Target, a YheE family protein from Bacillales: MIQHFQFKNMFENTQLPGWTFSFYFGGTKYAGNYHKDGRIEWTGPVPAEEKEESLKKQLHELMLFHVYE

Starting nanobody, numbered sequentially along its chain: EVQLVESGGGVVQPGRSLRLSCAASGFTFSSYTMHWVRQAPGKGLEWIGNIKSSGTAHYNPSLKSLVTISRDDSTNTLYLQMNSLRAEDTAIYYCAREQIERRGDWVHIYLDYWGKGTLVTVSS

Computed backbone of the complex, before any changes:
């Protein structure tokens, strides 16, 4: 389960789409950039291949609920 | 003192339905987004869903067809309706309160208070 989700606008001009995010999962902090088209760019640890799809799905739901509301 | 108390757990047969309750006290329940989370034996936490103060609910896509979250602000009570229960639904079920904090340009979202949980065992 993702915990301690954080986000901010990627650009100082908040009219530009794009967000910087971080969260904790399994004791590891993940961070990255979430682009307008839904592409995720990891800026810290890259999730293990077997976990990456699940974490991306959870991140997409968090962005939908808290950012696009 | 913030308190969250889950109830309604027990042993149920597969295919049956169950409704869990979470009694809230010590805060303005109607102002908070509330969450349900579960933990199966030997597994990590699994998010079930939430419900905003507006009454709008959002669900884990893998559970969406099986669960319904509701709230009654007049009784400070959160509910989880579970249908078509399966053995894999055996878990401790927690309710939790969402906190949102702004720290500079960052928005930080986390669950600050949790109940002790109620055990649901799905067994034939």
């Amino acid at each position: 389960m993702i915990q301690h989700f954080q986000f901010k606008n990627m650009f100082e001009n908040t009219q530009l789409p794009g967000w910087t995010f971080s969260f904790y999962f399994g004791g590891t902090k993940y961070a990255g950039n979430y682009h307008k088209d839904g592409r995720i760019e990891w800026t810290g640890p890259v999730p293990a291949e077997e976990k990456e799809e699940s974490l991306k799905k959870q991140l997409h739901e968090l962005m939908l609920f808290h950012v696009y509301e | 003192e913030v308190q969250l108390v889950e109830s309604g757990g027990g042993v149920v047969q597969p295919g049956r339905s169950l409704r869990l309750s979470c009694a809230a006290s010590g805060f303005t329940f109607s102002s908070y987004t509330m969450h349900w989370v579960r933990q199966a034996p030997g597994k990590g936490l699994e998010w079930i869903g939430n419900i905003k103060s507006s009454g709008t609910a959002h669900y884990n896509p893998s559970l969406k067809s099986l669960v319904t979250i509701s709230r009654d602000d007049s009784t400070n009570t959160l509910y989880l309706q579970m249908n078509s229960l399966r053995a894999e639904d055996t878990a401790i079920y927690y309710c939790a309160r969402e906190q949102i904090e702004r720290r500079g340009d960052w928005v930080h979202i986390y669950l600050d208070y949790w109940g002790k949980g109620t055990l649901v065992t799905v067994s034939s």

Every structure and binding outcome here is a prediction from a computed interface, not a measurement.

## Step 1

Q: The binder's H58, in CDR2, hydrogen-bonds to target E61 and touches F65, while its W106, in CDR3, lies across target Q6, F7, K8, T20 and F21. Would H58Y with W106Y hurt binding?

A: Yes, it's predicted to hurt badly. Y58 keeps only target F65, and Y106 merely grazes the target. Tyrosine probably cannot cover what tryptophan's double ring does, though either replacement could contribute.

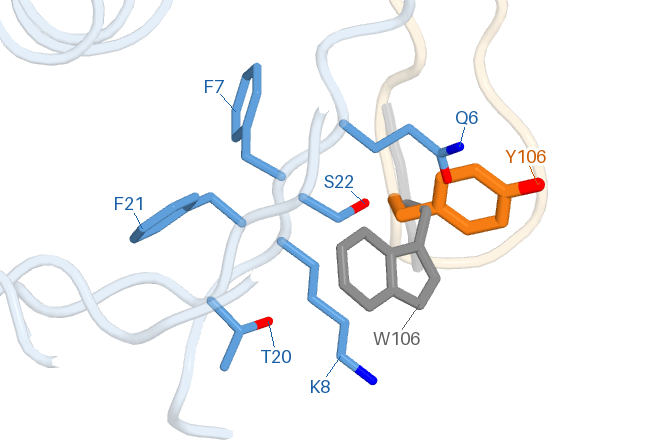
W106Y beside target Q6, F7, K8, T20 and F21, with the old side chain gray, the new orange and the target's residues blue. Dashes in these pictures mark polar contacts in a single prediction; a bond that most other predictions lack is treated as absent in the text.

## Step 2

Q: The binder's Y59 has no lasting target contact, and its L111 brushes target M1. I'm curious: do Y59N and L111E leave the target bound more firmly?

A: Yes, more firmly in the prediction, so both carry forward. Neither gains a contact, but the binder's framework W114 now meets target M1, suggesting an indirect benefit.

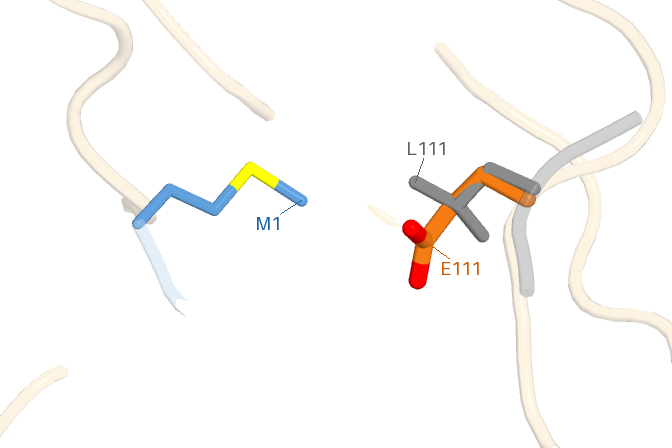
L111E near target M1.

## Step 3

Q: The binder's W106 spans two target strands, and its E111 grazes target M1. What's the verdict on W106N with E111I?

A: Unfavourable, with much weaker predicted binding. No reliable bound arrangement emerges, plausibly because small, polar asparagine cannot replace a broad aromatic surface.

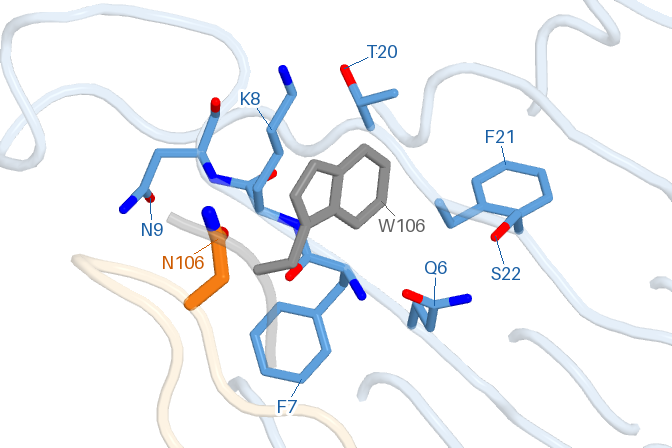
W106N, laid onto the earlier design's pose, beside target Q6, F7, K8, T20 and F21.

## Step 4

Q: The binder's K52 and H58 both touch target F65, and the lysine forms a salt bridge with target E69. Would K52R with H58R hurt binding?

A: No, no real effect is predicted, and neither is kept. Both arginines touch target F65. R52 trades the salt bridge for a hydrogen bond to that residue's backbone, while R58 pairs with target E61 and E69. Gains and losses may cancel.

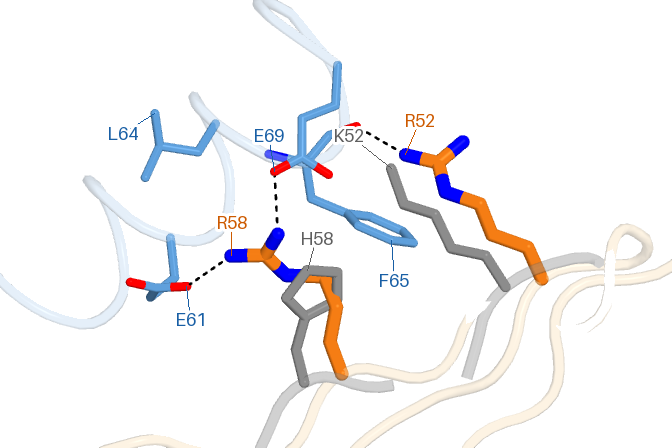
K52R and H58R near target E61, F65 and E69.

## Step 5

Q: The binder's N50 rests on target F65, and its Y110 on target H4. Do N50F and Y110N give a firmer hold than the best design so far?

A: No, the modelled hold is less firm. F50 adds target L62, but N110 scarcely reaches target H4. The binder's H108 also loses its hydrogen bond to H4, and its I109 leaves target F7. These CDR3 losses may outweigh the gains elsewhere.

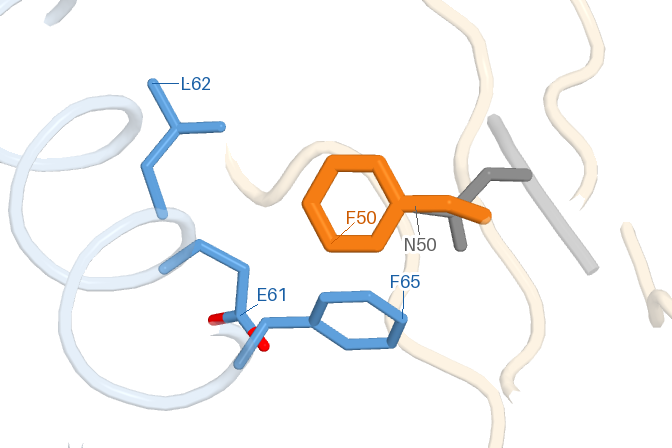
N50F beside target E61, L62 and F65.

## Step 6

Q: The binder's H58 contacts target F65, and its Y110 target H4. What's the verdict on H58F with Y110N?

A: Unfavourable: binding should be much weaker. F58 retains target F65, but N110 again only grazes target H4, binder H108 again loses its hydrogen bond, and binder W47 leaves target M1. The repetition suggests tyrosine supports the grip on H4, although Y110N is never tested alone.

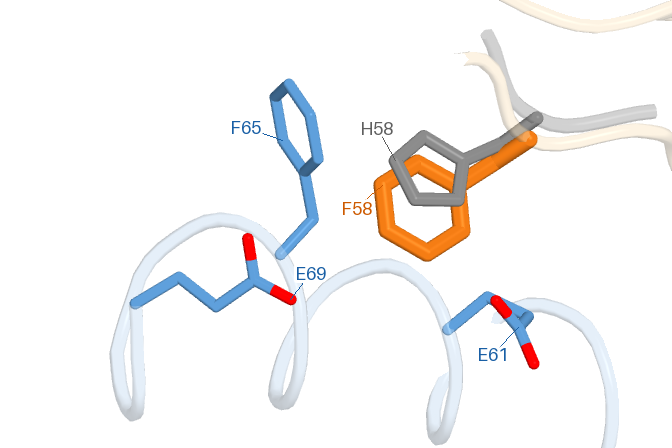
H58F near target E61, F65 and E69.

## Step 7

Q: The binder's K52 touches target F65 and pairs with E69, while its V107 lies against target F7, their backbones hydrogen-bonded. Would K52M with V107L hurt binding?

A: Yes, it's predicted to hurt. M52 keeps both neighbours but, being uncharged, loses the salt bridge. L107 preserves valine's contacts. Either the missing charge or leucine's different shape could be responsible.

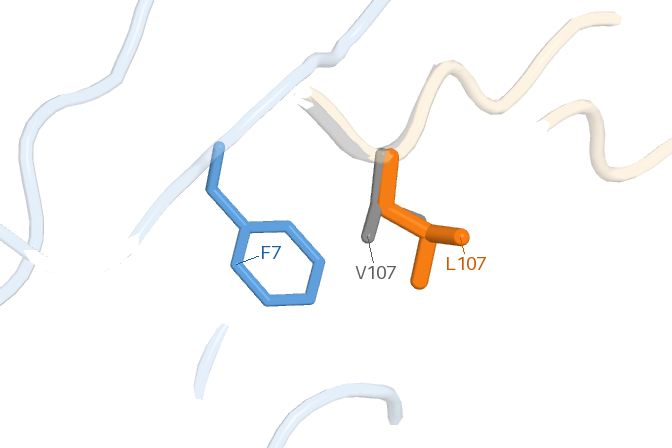
V107L against target F7.

## Step 8

Q: The binder's W106 covers the target patch around F7 and F21, and its V107 also holds F7. Do W106Q and V107L leave the target bound more firmly?

A: No, far less firmly by prediction, with no dependable bound structure. Since V107L retained its contacts in step 7, losing the large ring is the likelier cause.

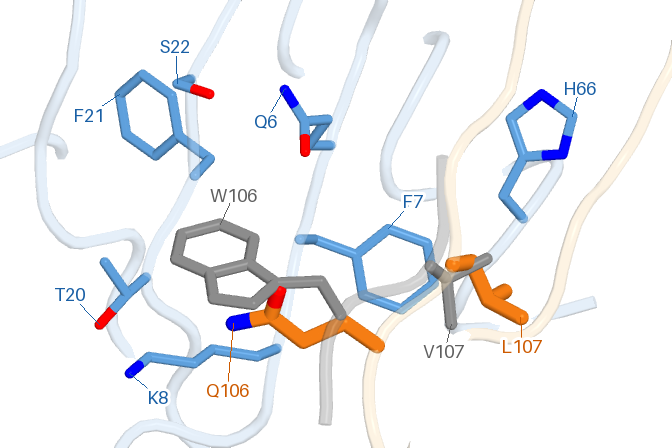
W106Q and V107L, laid onto the earlier design's pose, near target Q6, F7, K8, T20 and F21.

## Step 9

Q: The binder's W106 bridges the target's strands, and its I109 touches target F7 and H66 while hydrogen-bonding to F5's backbone. What's the verdict on W106F with I109V?

A: Unfavourable, with weaker computed binding. F106 reaches only target K8. V109 keeps the backbone bond and target H66, but leans on F5 instead of F7. A single aromatic ring at 106 appears insufficient, though valine may share the blame.

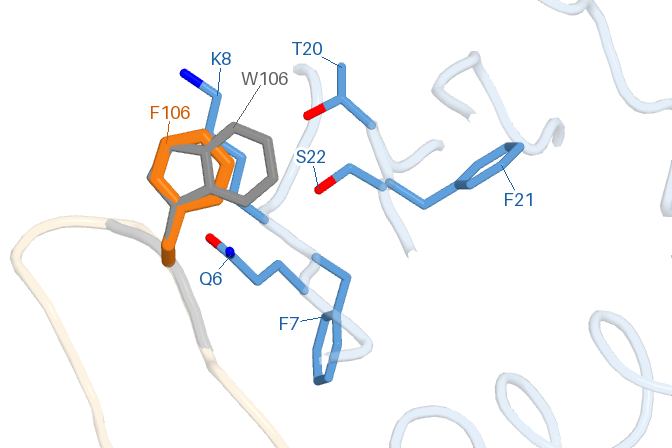
W106F beside target Q6, F7, K8, T20 and F21.

## Step 10

Q: The binder's V107 and I109 both touch target F7 and form backbone hydrogen bonds with F7 and F5, respectively. Would V107N with I109V hurt binding?

A: Yes, a large loss is expected, and the binder cannot be placed reliably. Asparagine is polar and less suited to a strand than valine, so it may unsettle this backbone pairing.

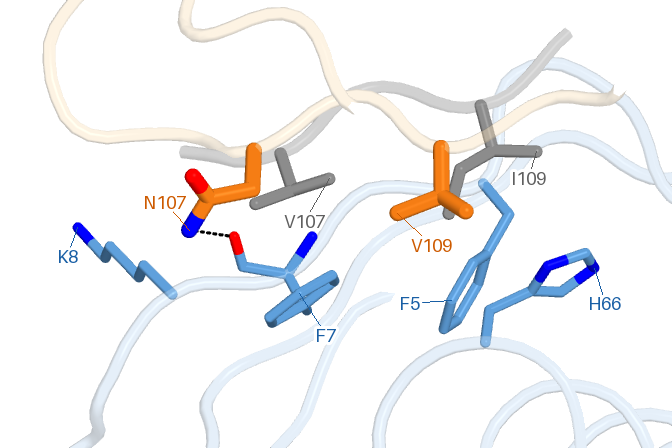
V107N and I109V near target F5, F7 and H66.

## Step 11

Q: The binder's K52 engages target F65 and E69, and its H108 hydrogen-bonds to target H4 and touches Q6. I'm curious: do K52R and H108Y tighten the hold?

A: No, they should loosen it. Y108 preserves histidine's contacts, while R52 keeps the salt bridge and adds a hydrogen bond to target F65's backbone. The contacts don't explain the decline.

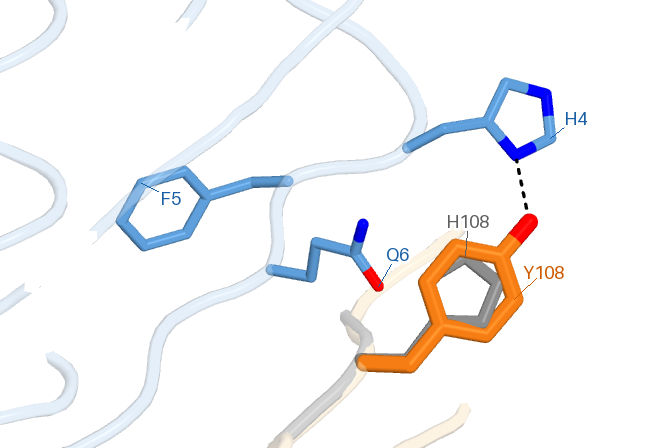
H108Y beside target H4, F5 and Q6.

## Step 12

Q: The binder's N50 and H58 both sit against target F65. What's the verdict on N50V with H58R?

A: Favourable: predicted binding improves, and both carry forward. Each retains target F65, and R58 adds target L64 and a salt bridge to E61. The binder's W47 moves from target M1 to Q58, E61 and L62. Nonpolar valine probably suits the phenyl ring, while arginine complements the acidic helix.

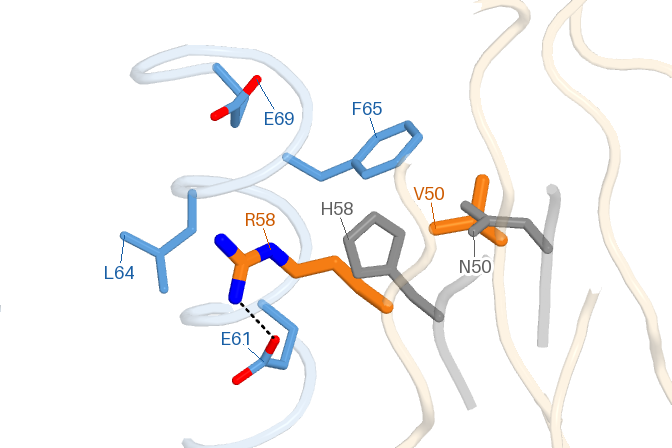
N50V and H58R near target E61, L64, F65 and E69.

## Step 13

Q: The binder's K52 now hydrogen-bonds to the backbone of target F65 and E69 and salt-bridges the latter, while its N59 skims target E61. Would K52R with N59Y hurt binding?

A: No, it's predicted to help, actually, and both are kept. R52 holds target F65 by packing and a hydrogen bond but releases E69. The restored Y59 only skims target E61, against which binder R58 now rests. These contacts don't clearly explain the gain.

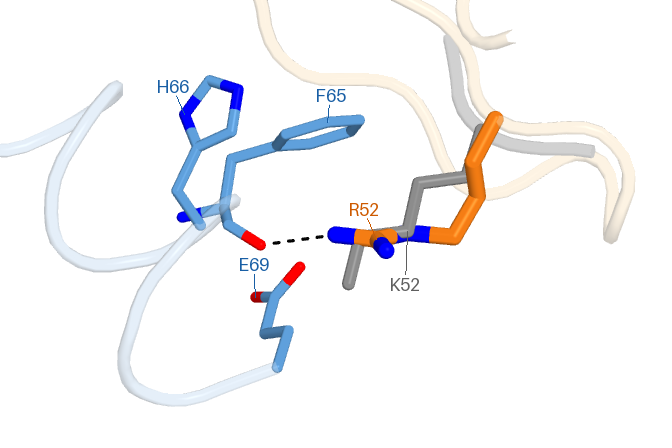
K52R beside target F65, H66 and E69.

## Step 14

Q: The binder's E98 hydrogen-bonds to target H66, and its V107 pairs with target F7. Do E98K and V107I hold the target more firmly than the best design so far?

A: No, far less firmly in the prediction, which yields no trustworthy complex. Reversing the charge beside target H66 may be disruptive, as may extra bulk at binder position 107.

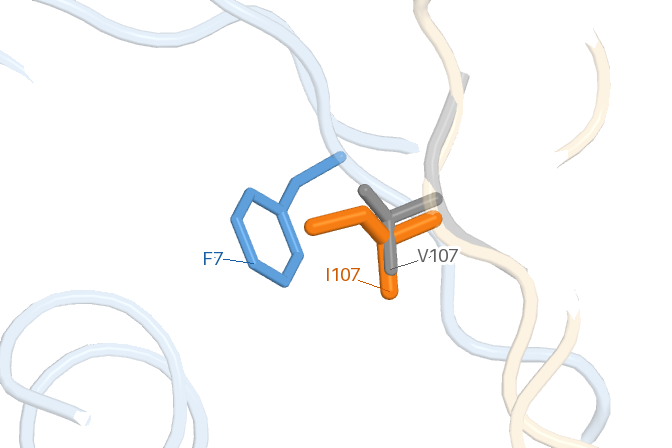
V107I beside target F7.

## Step 15

Q: The binder's I51 hardly reaches target F65, and its D105 touches target K8. What's the verdict on I51E with D105Y?

A: Neutral. Predicted binding is about unchanged, and neither is kept. Both make the same contacts as before, and binder T56 gains target F65. The negative charge at 105 seems dispensable despite the neighbouring target lysine.

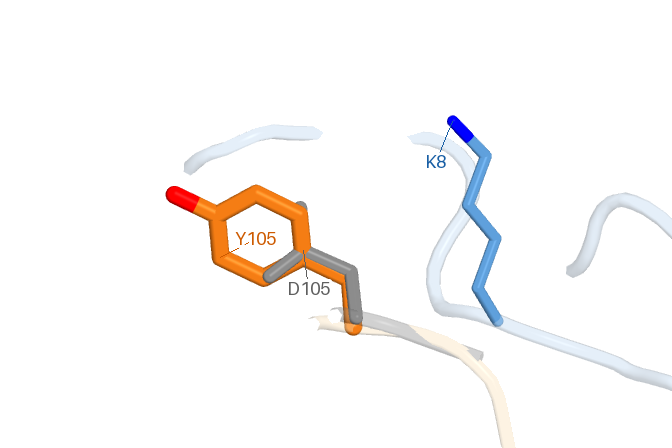
D105Y against target K8.

## Step 16

Q: The binder's R58 salt-bridges target E61 and E69 and lies along L64 and F65, while its D105 meets target K8. Would R58H with D105L hurt binding?

A: No, little effect is expected, and the best design so far stands. H58 keeps target L64 and F65 and hydrogen-bonds to both glutamates, apparently substituting for the salt bridges. L105 still touches target K8.

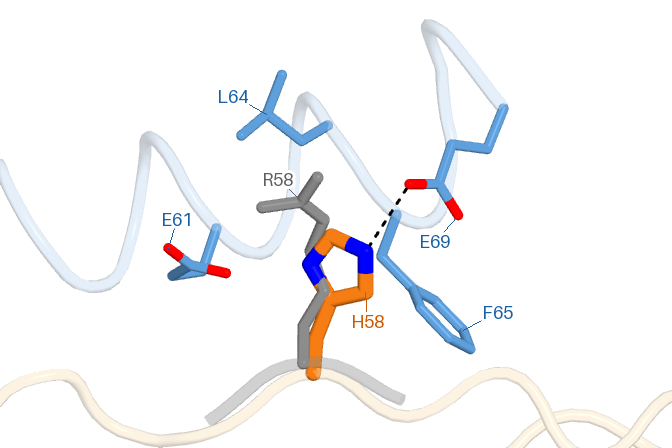
R58H near target E61, L64, F65 and E69.

## Step 17

Q: The binder's E98 hydrogen-bonds to target H66, and its I109 nestles among target F5, F7 and H66. Do E98D and I109E leave the target bound more firmly?

A: No, the computed hold is much weaker. D98 loses steady contact. E109 keeps its backbone bond and target H66 but no longer packs against either phenylalanine. Aspartate is probably too short, and glutamate too polar for this aromatic patch.

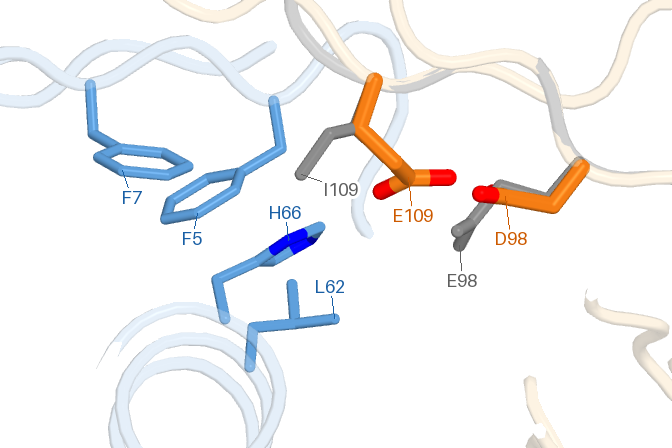
E98D and I109E near target F5, F7 and H66.

## Step 18

Q: The binder's V50 touches target F65, and its R58 engages target E61, L64, F65 and E69. What's the verdict on V50N with R58K?

A: Unfavourable, with far weaker predicted binding. N50 loses steady contact, and K58 retains only the salt bridge to target E61. The binder's T33 and W47 also lose helix contacts. Positive charge alone seemingly cannot compensate for lost packing.

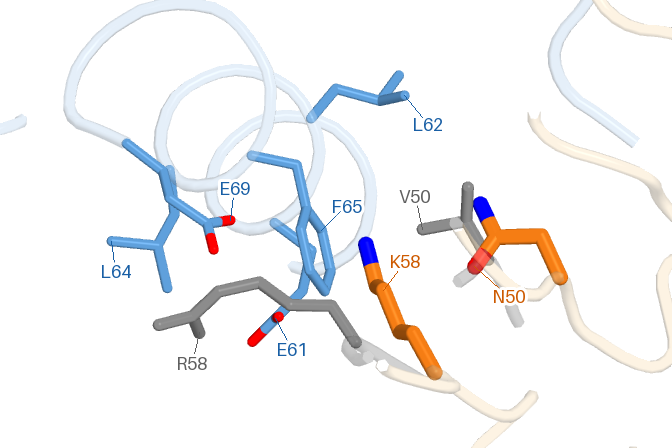
V50N and R58K near target E61, L64, F65 and E69.

## What this target wants

The best design overall comes from step 13. It carries N50V, K52R, H58R and L111E, and is predicted to bind far better than the start.

Final sequence: EVQLVESGGGVVQPGRSLRLSCAASGFTFSSYTMHWVRQAPGKGLEWIGVIRSSGTARYNPSLKSLVTISRDDSTNTLYLQMNSLRAEDTAIYYCAREQIERRGDWVHIYEDYWGKGTLVTVSS

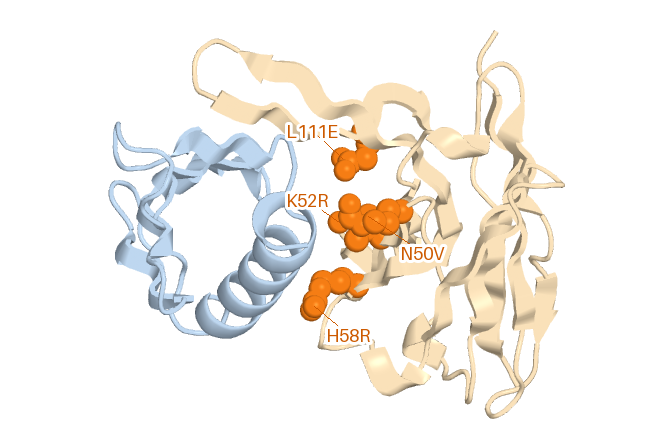
The final complex, with the target pale blue, the binder pale orange and side chains that differ from the start as orange spheres.

Along the target's strands, the predictions favour a CDR3 with tryptophan at 106 for broad coverage, and nonpolar V107 and I109 pairing backbones with target F7 and F5. They also favour keeping binder H108 and Y110 against target H4, and binder E98 within reach of target H66.

On the target's helix, they favour small, nonpolar V50 and hydrogen-bonding R52 from the binder around target F65. Binder position 58 suits arginine or histidine, which combine packing with polar bonds to target E61 and E69. The binder's W47 adds helix contacts, while its V37, L45, E111 and W114 surround target M1.

Binder position 105 appears tolerant. The predictions argue against shrinking 106 or 110, replacing V107, putting charge at 109, or shortening E98 or reversing its charge. Because replacements always come in pairs here, these single-position preferences remain inferences.